# Side-chain requirements of a minibinder against Si:ch211-66k16.27

The target is Si:ch211-66k16.27, a protein from the fish group Otomorpha, and the sequence used here may represent a single domain. Its site combines an N-terminal loop with neighbouring helices, where charged side chains surround a small hydrophobic patch.

Target sequence: ATFSLREKAQFVDKNYAALIQKVSSVMAIADELKNKGMIHEEKYSEIRAEQTNQGKMRMLFEALNSGGDRVKNDFYYALRDHEPYLFKDLGT

Starting design, a helical minibinder of 73 residues: LTERRLDRIFRDLRRAVDFDEDGREFVRDALRFLKRRVRRNGPDNEDDRRVARLWLRSLIDDDDLYRRFARAV

Co-folded model of the target and the binder:
């Protein structure tokens, strides 16, 4: 099996609008990314401070864009774990 | 979970998965990150095992292969 960061990053970028609108488990995903060192404590606090899931997800996307393919790759797998139905829906 | 065990797990991982150049660098950085945690926290920290499994989850797409590596943690 092959592994490609870019394929995962492209999936995330392709689905930007749907992810903003539909992800509800934003803090669970952000927790994983923080625990892996993928987002800094300061950015995590900014995400937590947002009042709505959409606001949180927009702020998280800022971190994904800043971190690039590596952070988007980890978001991809965290999404699959925490939002399995949305993940499956987006991948078809 | 020890540095030696992490070295063994990641050696086996690189044999089981065909990483491109960026992926190999990412794997190297993952191993470095995990070794720092184990050095700081000692071998009996359950949070480090959980973080290691989170990293493996991000490096292994196939569920059965993931479970095999996660068991080794």
């Amino acid at each position: 099996a092959t592994f490609s960061l870019r394929e995962k990053a492209q999936f995330v970028d392709k689905n930007y609008a749907a992810l903003i609108q539909k992800v509800s488990s934003v803090m669970a995903i952000a927790d994983e990314l923080k625990n892996k060192g993928m987002i800094h404590e300061e950015k995590y606090s900014e995400i937590r401070a947002e009042q709505t899931n959409q606001g949180k997800m927009r702020m998280l996307f800022e971190a994904l864009n800043s971190g690039g393919d590596r952070v988007k790759n980890d978001f991809y797998y965290a999404l699959r774990d925490h939002e399995p139905y949305l993940f499956k829906d987006l991948g078809t | 979970l020890t540095e030696r065990r992490l070295d063994r797990i990641f050696r086996d991982l690189r044999r089981a998965v065909d990483f491109d150049e960026d992926g190999r660098e990412f794997v190297r950085d993952a191993l470095r990150f995990l070794k720092r945690r184990v050095r700081r926290n000692g071998p009996d920290n359950e949070d480090d095992r959980r973080v290691a499994r989170l990293w493996l989850r991000s490096l292994i797409d196939d569920d059965d292969l993931y479970r095999r590596f996660a068991r080794a943690v």

Initially, the binder loop carrying Asp18 and Phe19 lies along target Ala1 to Phe3. The binder's second helix meets target Leu5, Met38 and Arg70, while its third helix and the following loop reach from target Lys36 to Tyr77 and Arg80. All structures and binding outcomes here are model predictions, and experiments might show otherwise. Each round edits the current lead, meaning the best binder so far.

## 1. Phe19Leu

Predicted binding after Phe19Leu is far worse than that of the starting design, which remains the current lead. The loop phenylalanine rests against target Phe3, whereas the leucine variant cannot be placed reliably. Leucine is also hydrophobic, so the size or flat face of the ring probably matters.

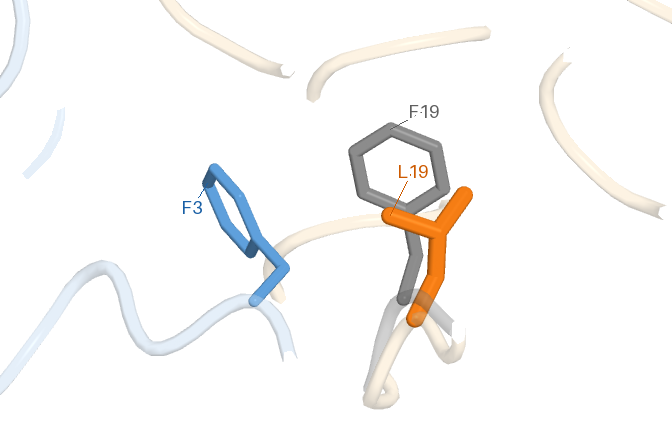
Phe19Leu is shown beside target Phe3, with the old side chain gray, the new one orange and the target residue blue. Each close-up shows one of several predicted models, with close polar atoms joined by dashes; a bond that most other predictions lack is treated as absent in the text.

## 2. Leu54Gln

Owing to Leu54Gln, the modelled complex weakens, and the edit is dropped. Leu54, in the third helix, lies against target Glu32 and Lys36, and the variant has no dependable placement. Both target residues have nonpolar stems beneath their charged tips, which may suit leucine better than a polar amide.

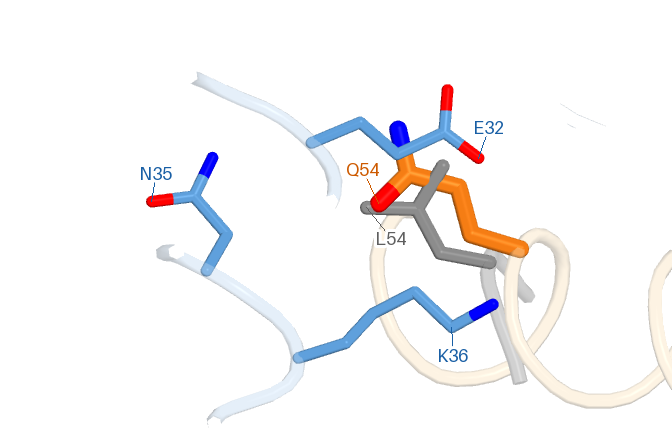
Leu54Gln is shown with target Glu32, Asn35 and Lys36.

## 3. Gly23Glu

If the binder undergoes Gly23Glu, its complex is predicted to form far less readily, so glycine stays. This second-helix residue only grazes target Phe3 and Leu5. The variant's arrangement is uncertain, but a long, charged side chain may fit poorly beside those hydrophobic groups.

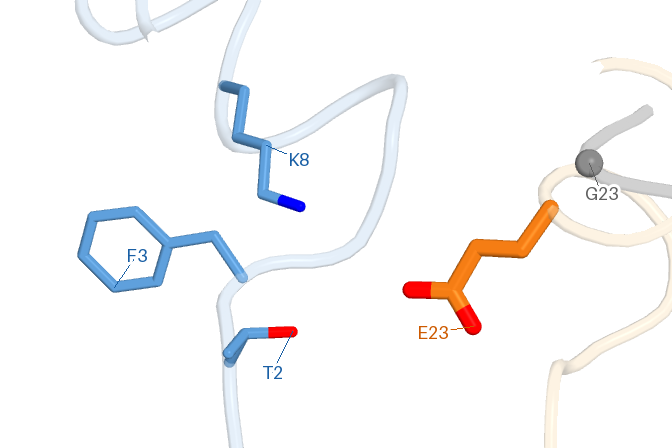
Gly23Glu is shown with target Thr2, Phe3 and Lys8.

## 4. Val17Pro, Asp22Phe and Leu54Ile

Carrying Val17Pro, Asp22Phe and Leu54Ile, the binder is expected to attach far less firmly, and none is kept. In the current lead, loop residue Val17 brushes target Ala1 and Phe3, second-helix Asp22 brushes target Leu5, and Leu54 meets target Glu32 and Lys36. No reliable complex emerges for the variant. Proline restricts the backbone, phenylalanine removes a charge and isoleucine suits helices less well than leucine, but their effects cannot be separated.

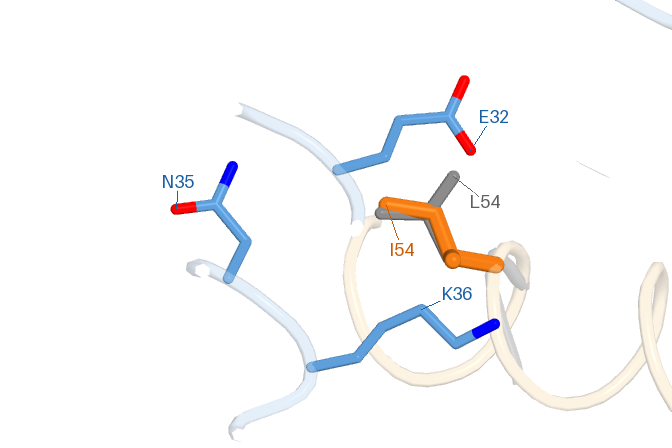
Leu54Ile is shown near target Glu32, Asn35 and Lys36, with the variant overlaid on the earlier pose.

## 5. Asp20Ser

Computed binding after Asp20Ser is far worse than that of the current lead, which stands. Loop residue Asp20 makes only marginal contact with target Phe3 and Ser4, and the variant's position is unresolved. These contacts do not explain so large a loss.

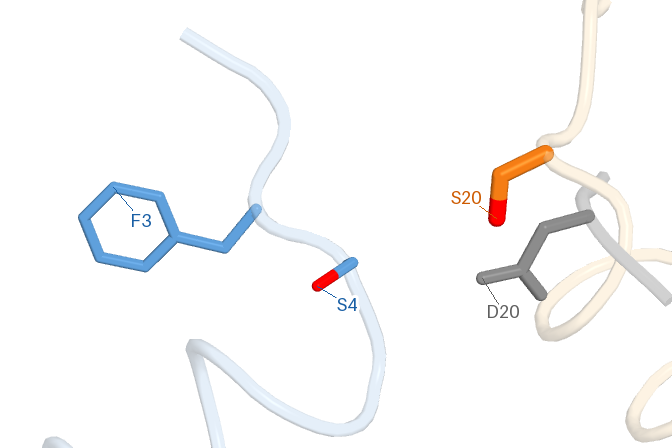
Asp20Ser is shown with target Phe3 and Ser4.

## 6. Arg14Tyr, Val17Gln and Glu25Asp

Owing to Arg14Tyr, Val17Gln and Glu25Asp, the modelled complex strengthens greatly, and this variant becomes the current lead. Position 14, in the first helix, has no persistent target contact before or after. Gln17 settles against target Phe3, which valine only skimmed, while the shorter Asp25 in the second helix gives up a salt bridge to target Arg70.

Elsewhere, binder Asp61 switches its salt bridge from target Arg80 to Lys8 and loses a backbone hydrogen bond to that arginine, which now pairs with binder Asp63. Binder Ser58 sits closer against target Asp74, and binder Leu59 eases away from target Phe3. The gain may reflect this wider adjustment, and no single edit can be credited.

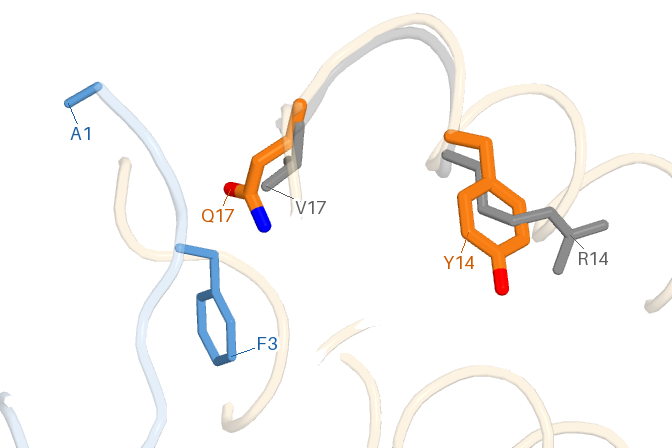
Val17Gln and Arg14Tyr are shown with target Ala1 and Phe3.

## 7. Gly23Glu

If the new lead undergoes Gly23Glu, its complex is predicted to form far less readily, and the edit is discarded. Gly23 now lightly touches target Leu5, and the variant again lacks a trustworthy placement. The same result in two backgrounds suggests little tolerance for glutamate's bulk or charge here.

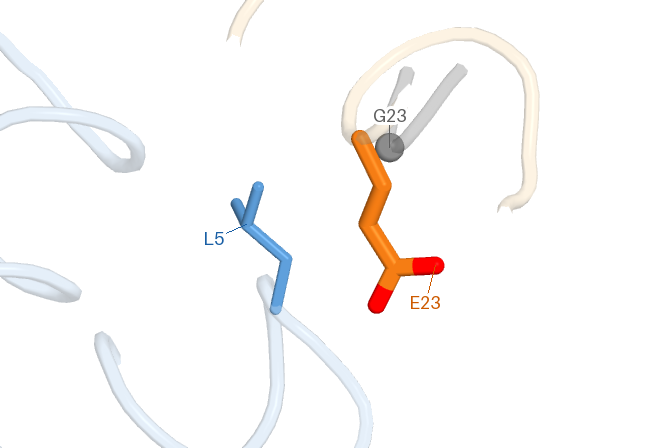
Gly23Glu is shown beside target Leu5.

## 8. Asp63Glu

Carrying Asp63Glu, the binder is expected to attach far less firmly, so aspartate is retained. Asp63, in the fourth helix, forms a salt bridge with target Arg80, while the variant's contacts are uncertain. Glutamate keeps the charge but adds a methylene, suggesting that reach or local backbone preference matters.

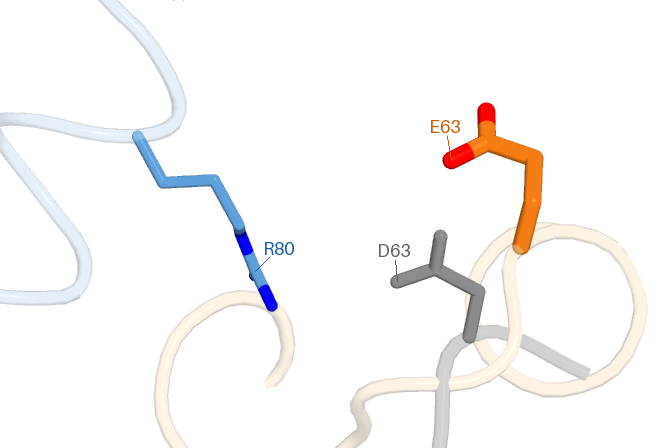
Asp63Glu is shown beside target Arg80.

## 9. Phe26Tyr

Predicted binding after Phe26Tyr is better than that of the current lead, and the edit is carried forward. The second-helix ring still nestles among target Leu5, Met38 and Arg70, and now also contacts and hydrogen-bonds to target Asp74. Binder Ser58 loses its own hydrogen bond to that aspartate. Tyrosine plausibly suits this boundary between nonpolar and charged surface because it adds a hydroxyl while preserving the ring.

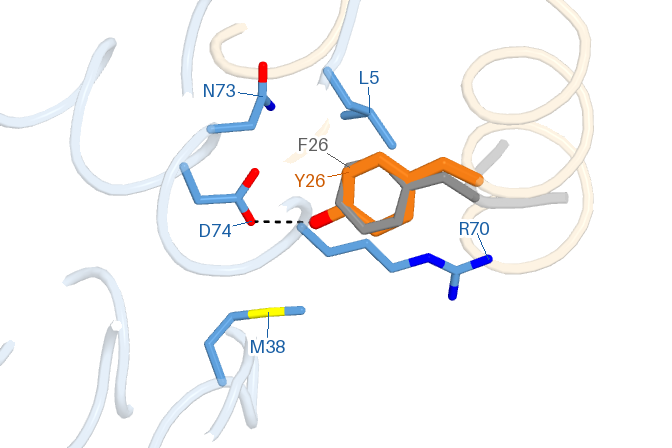
Phe26Tyr is shown with target Leu5, Met38, Arg70, Asn73 and Asp74.

## 10. Phe19Tyr, Trp55Glu and Leu59Val

Owing to Phe19Tyr, Trp55Glu and Leu59Val, the modelled complex weakens sharply, and all are dropped. Beforehand, Phe19 leans on target Phe3, which third-helix Leu59 only grazes, and Trp55 covers target Lys36 and Met38. The variant finds no convincing position. Exchanging a broad indole for a carboxylate beside methionine is a plausible cause, although the other edits may contribute.

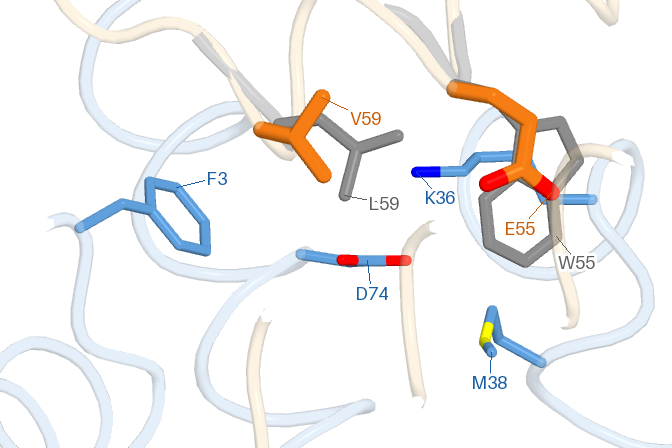
Trp55Glu and Leu59Val are overlaid on the earlier pose, with target Phe3, Lys36, Met38 and Asp74.

## 11. Tyr26Asp

If the binder undergoes Tyr26Asp, its complex is predicted to form far less readily, so tyrosine stays. The edit removes the ring lying against target Leu5, Met38 and Arg70, along with the hydroxyl bonded to target Asp74. The new geometry is uncertain, but aspartate probably leaves a gap and may repel that target carboxylate.

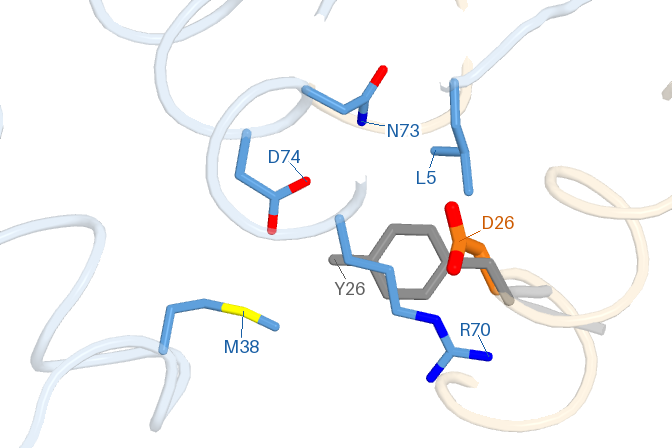
Tyr26Asp is overlaid on the earlier pose, with target Leu5, Met38, Arg70, Asn73 and Asp74.

## 12. Gln17Gly, Tyr26Met and Ser58Gln

Carrying Gln17Gly, Tyr26Met and Ser58Gln, the binder is expected to attach far less firmly, leaving the current lead unchanged. Glycine removes a side chain that meets target Phe3, and methionine has no hydroxyl for target Asp74. Glutamine may crowd the spot where third-helix Ser58 hydrogen-bonds to target Lys36 and Asn73. The variant cannot be positioned reliably, and any of these edits could be responsible.

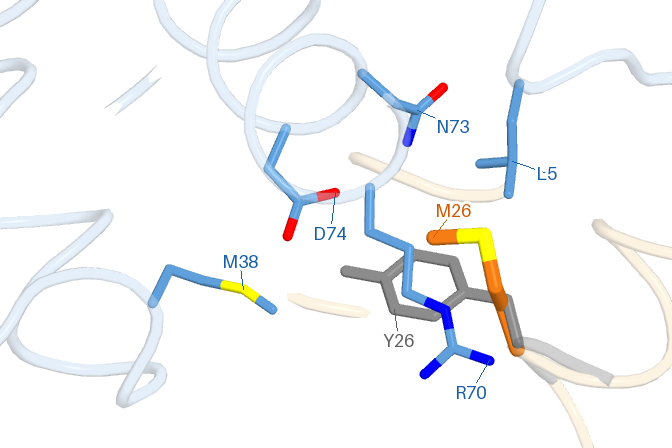
Tyr26Met is overlaid on the earlier pose, with target Leu5, Met38, Arg70, Asn73 and Asp74.

## 13. Asp18Leu, Asp20Tyr and Asp61Asn

Computed binding after Asp18Leu, Asp20Tyr and Asp61Asn is far worse than that of the current lead, which is retained. Among these loop residues, Asp18 pairs backbone to backbone with target Phe3, and Asp20 skims target Thr2 to Ser4. Asp61 forms a salt bridge with target Lys8 and a hydrogen bond with target Tyr77. The variant's contacts are unresolved. Neutral asparagine cannot keep the bridge, but its share of the loss is unknown.

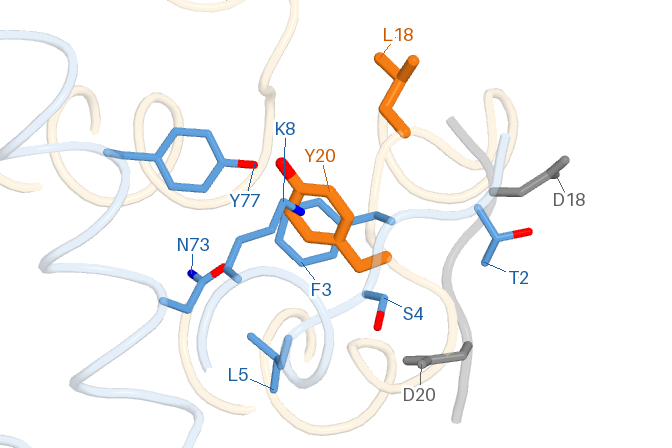
Asp20Tyr and Asp18Leu are overlaid on the earlier pose, with target residues including Thr2, Phe3 and Ser4.

## 14. Asp20His

Owing to Asp20His, the modelled complex weakens greatly, and the edit is set aside. His20 gains a backbone hydrogen bond with target Phe3 and closer contact with target Ser4. Binder Asp22 adds hydrogen bonds to target Ser4 and the Leu5 backbone, while binder Leu54 loses a backbone hydrogen bond to target Lys36. These changes do not readily explain the result. Since serine also fares poorly, the Asp20 carboxylate may help organise the binder's own loop.

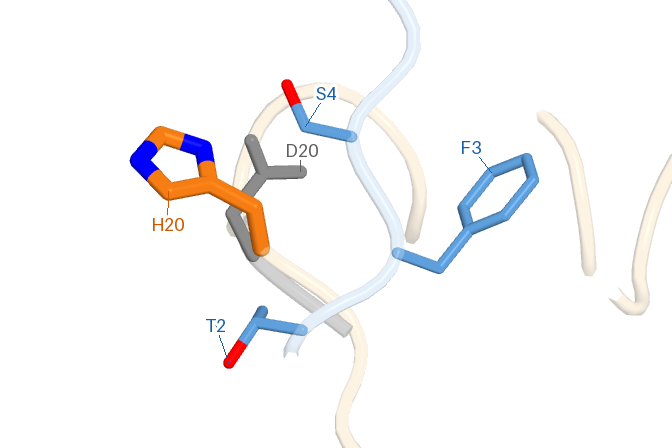
Asp20His is shown with target Thr2, Phe3 and Ser4.

## 15. Asp29Tyr

If the binder undergoes Asp29Tyr, its complex is predicted to form more readily, making this variant the current lead. The second-helix position trades a salt bridge with target Arg70 for contact with target Met38, and binder Leu54 loses its backbone hydrogen bond to target Lys36. Aromatic rings associate well with methionine, and covering it may be worth more than an ion pair competing with water.

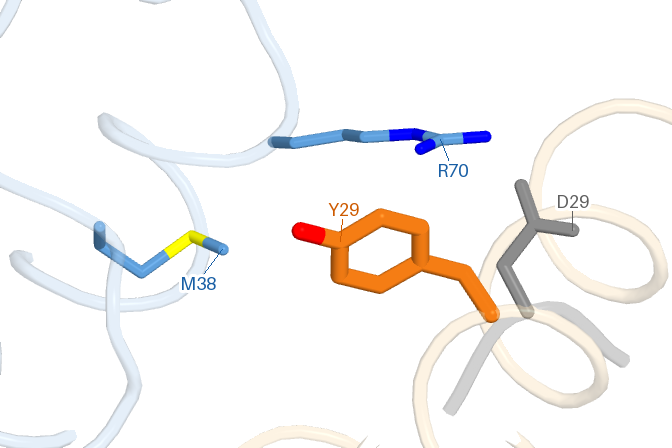
Asp29Tyr is shown with target Met38 and Arg70.

## 16. Asp18Pro, Tyr29Asp and Trp55Phe

Carrying Asp18Pro, Tyr29Asp and Trp55Phe, the binder is expected to attach about as firmly, and the current lead stays. Pro18 preserves the backbone pairing with target Phe3 and touches target Thr2, while Phe55 still covers target Lys36 and Met38. Asp29 leaves target Met38 and restores the bridge to target Arg70. Binder Leu54 regains its backbone hydrogen bond, and binder Arg57 loses a salt bridge with target Asp81. Because Tyr29Asp reverses a favourable edit, the other two may together compensate.

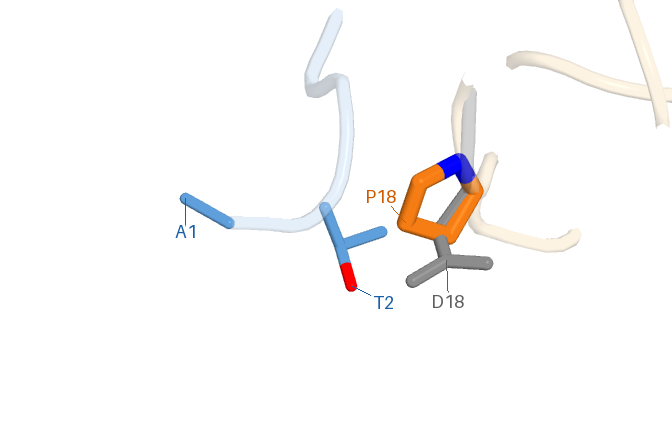
Asp18Pro is shown with target Ala1 and Thr2.

## The resulting design and the target's preferences

The best design comes from round 15 and is predicted to bind far better than the start. It carries Arg14Tyr, Val17Gln, Glu25Asp, Phe26Tyr and Asp29Tyr.

Final sequence: LTERRLDRIFRDLYRAQDFDEDGRDYVRYALRFLKRRVRRNGPDNEDDRRVARLWLRSLIDDDDLYRRFARAV

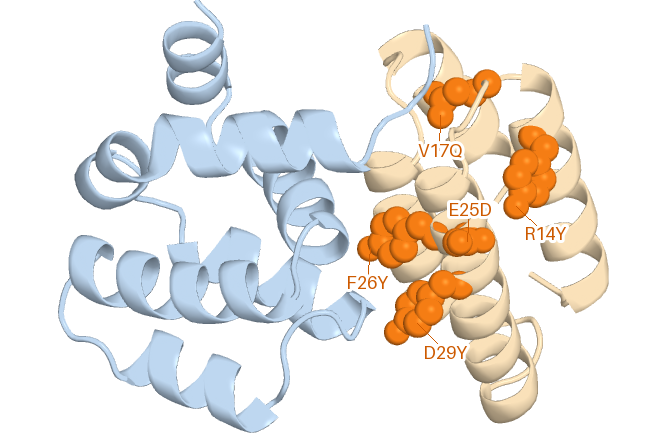
The final complex is shown with the target pale blue, the binder pale orange and side chains that differ from the start as orange spheres.

The predictions favour aromatic side chains over the target's hydrophobic patch: binder Phe19 against target Phe3, binder Tyr26 spanning target Leu5 and Asp74, and binder Tyr29 and Trp55 against target Met38. Phenylalanine at 55 and proline at 18, where the backbone makes the hydrogen bond, appear tolerable, though they are tested only in combination. Binder Gln17 adds contact with target Phe3, and nonpolar binder Phe33 and Leu54 flank target Lys36.

Around this patch, the favoured design uses short polar groups, with binder Ser58 bonding to target Lys36 and binder Asp61 and Asp63 pairing with target Lys8 and Arg80, respectively. Binder Arg57 supplies the opposite charge for target Asp81, whereas salt bridges to target Arg70 appear dispensable. The predictions argue against leucine at binder position 19, serine or histidine in place of Asp20, glutamate at 23 or 63, aspartate at 26 and glutamine at 54.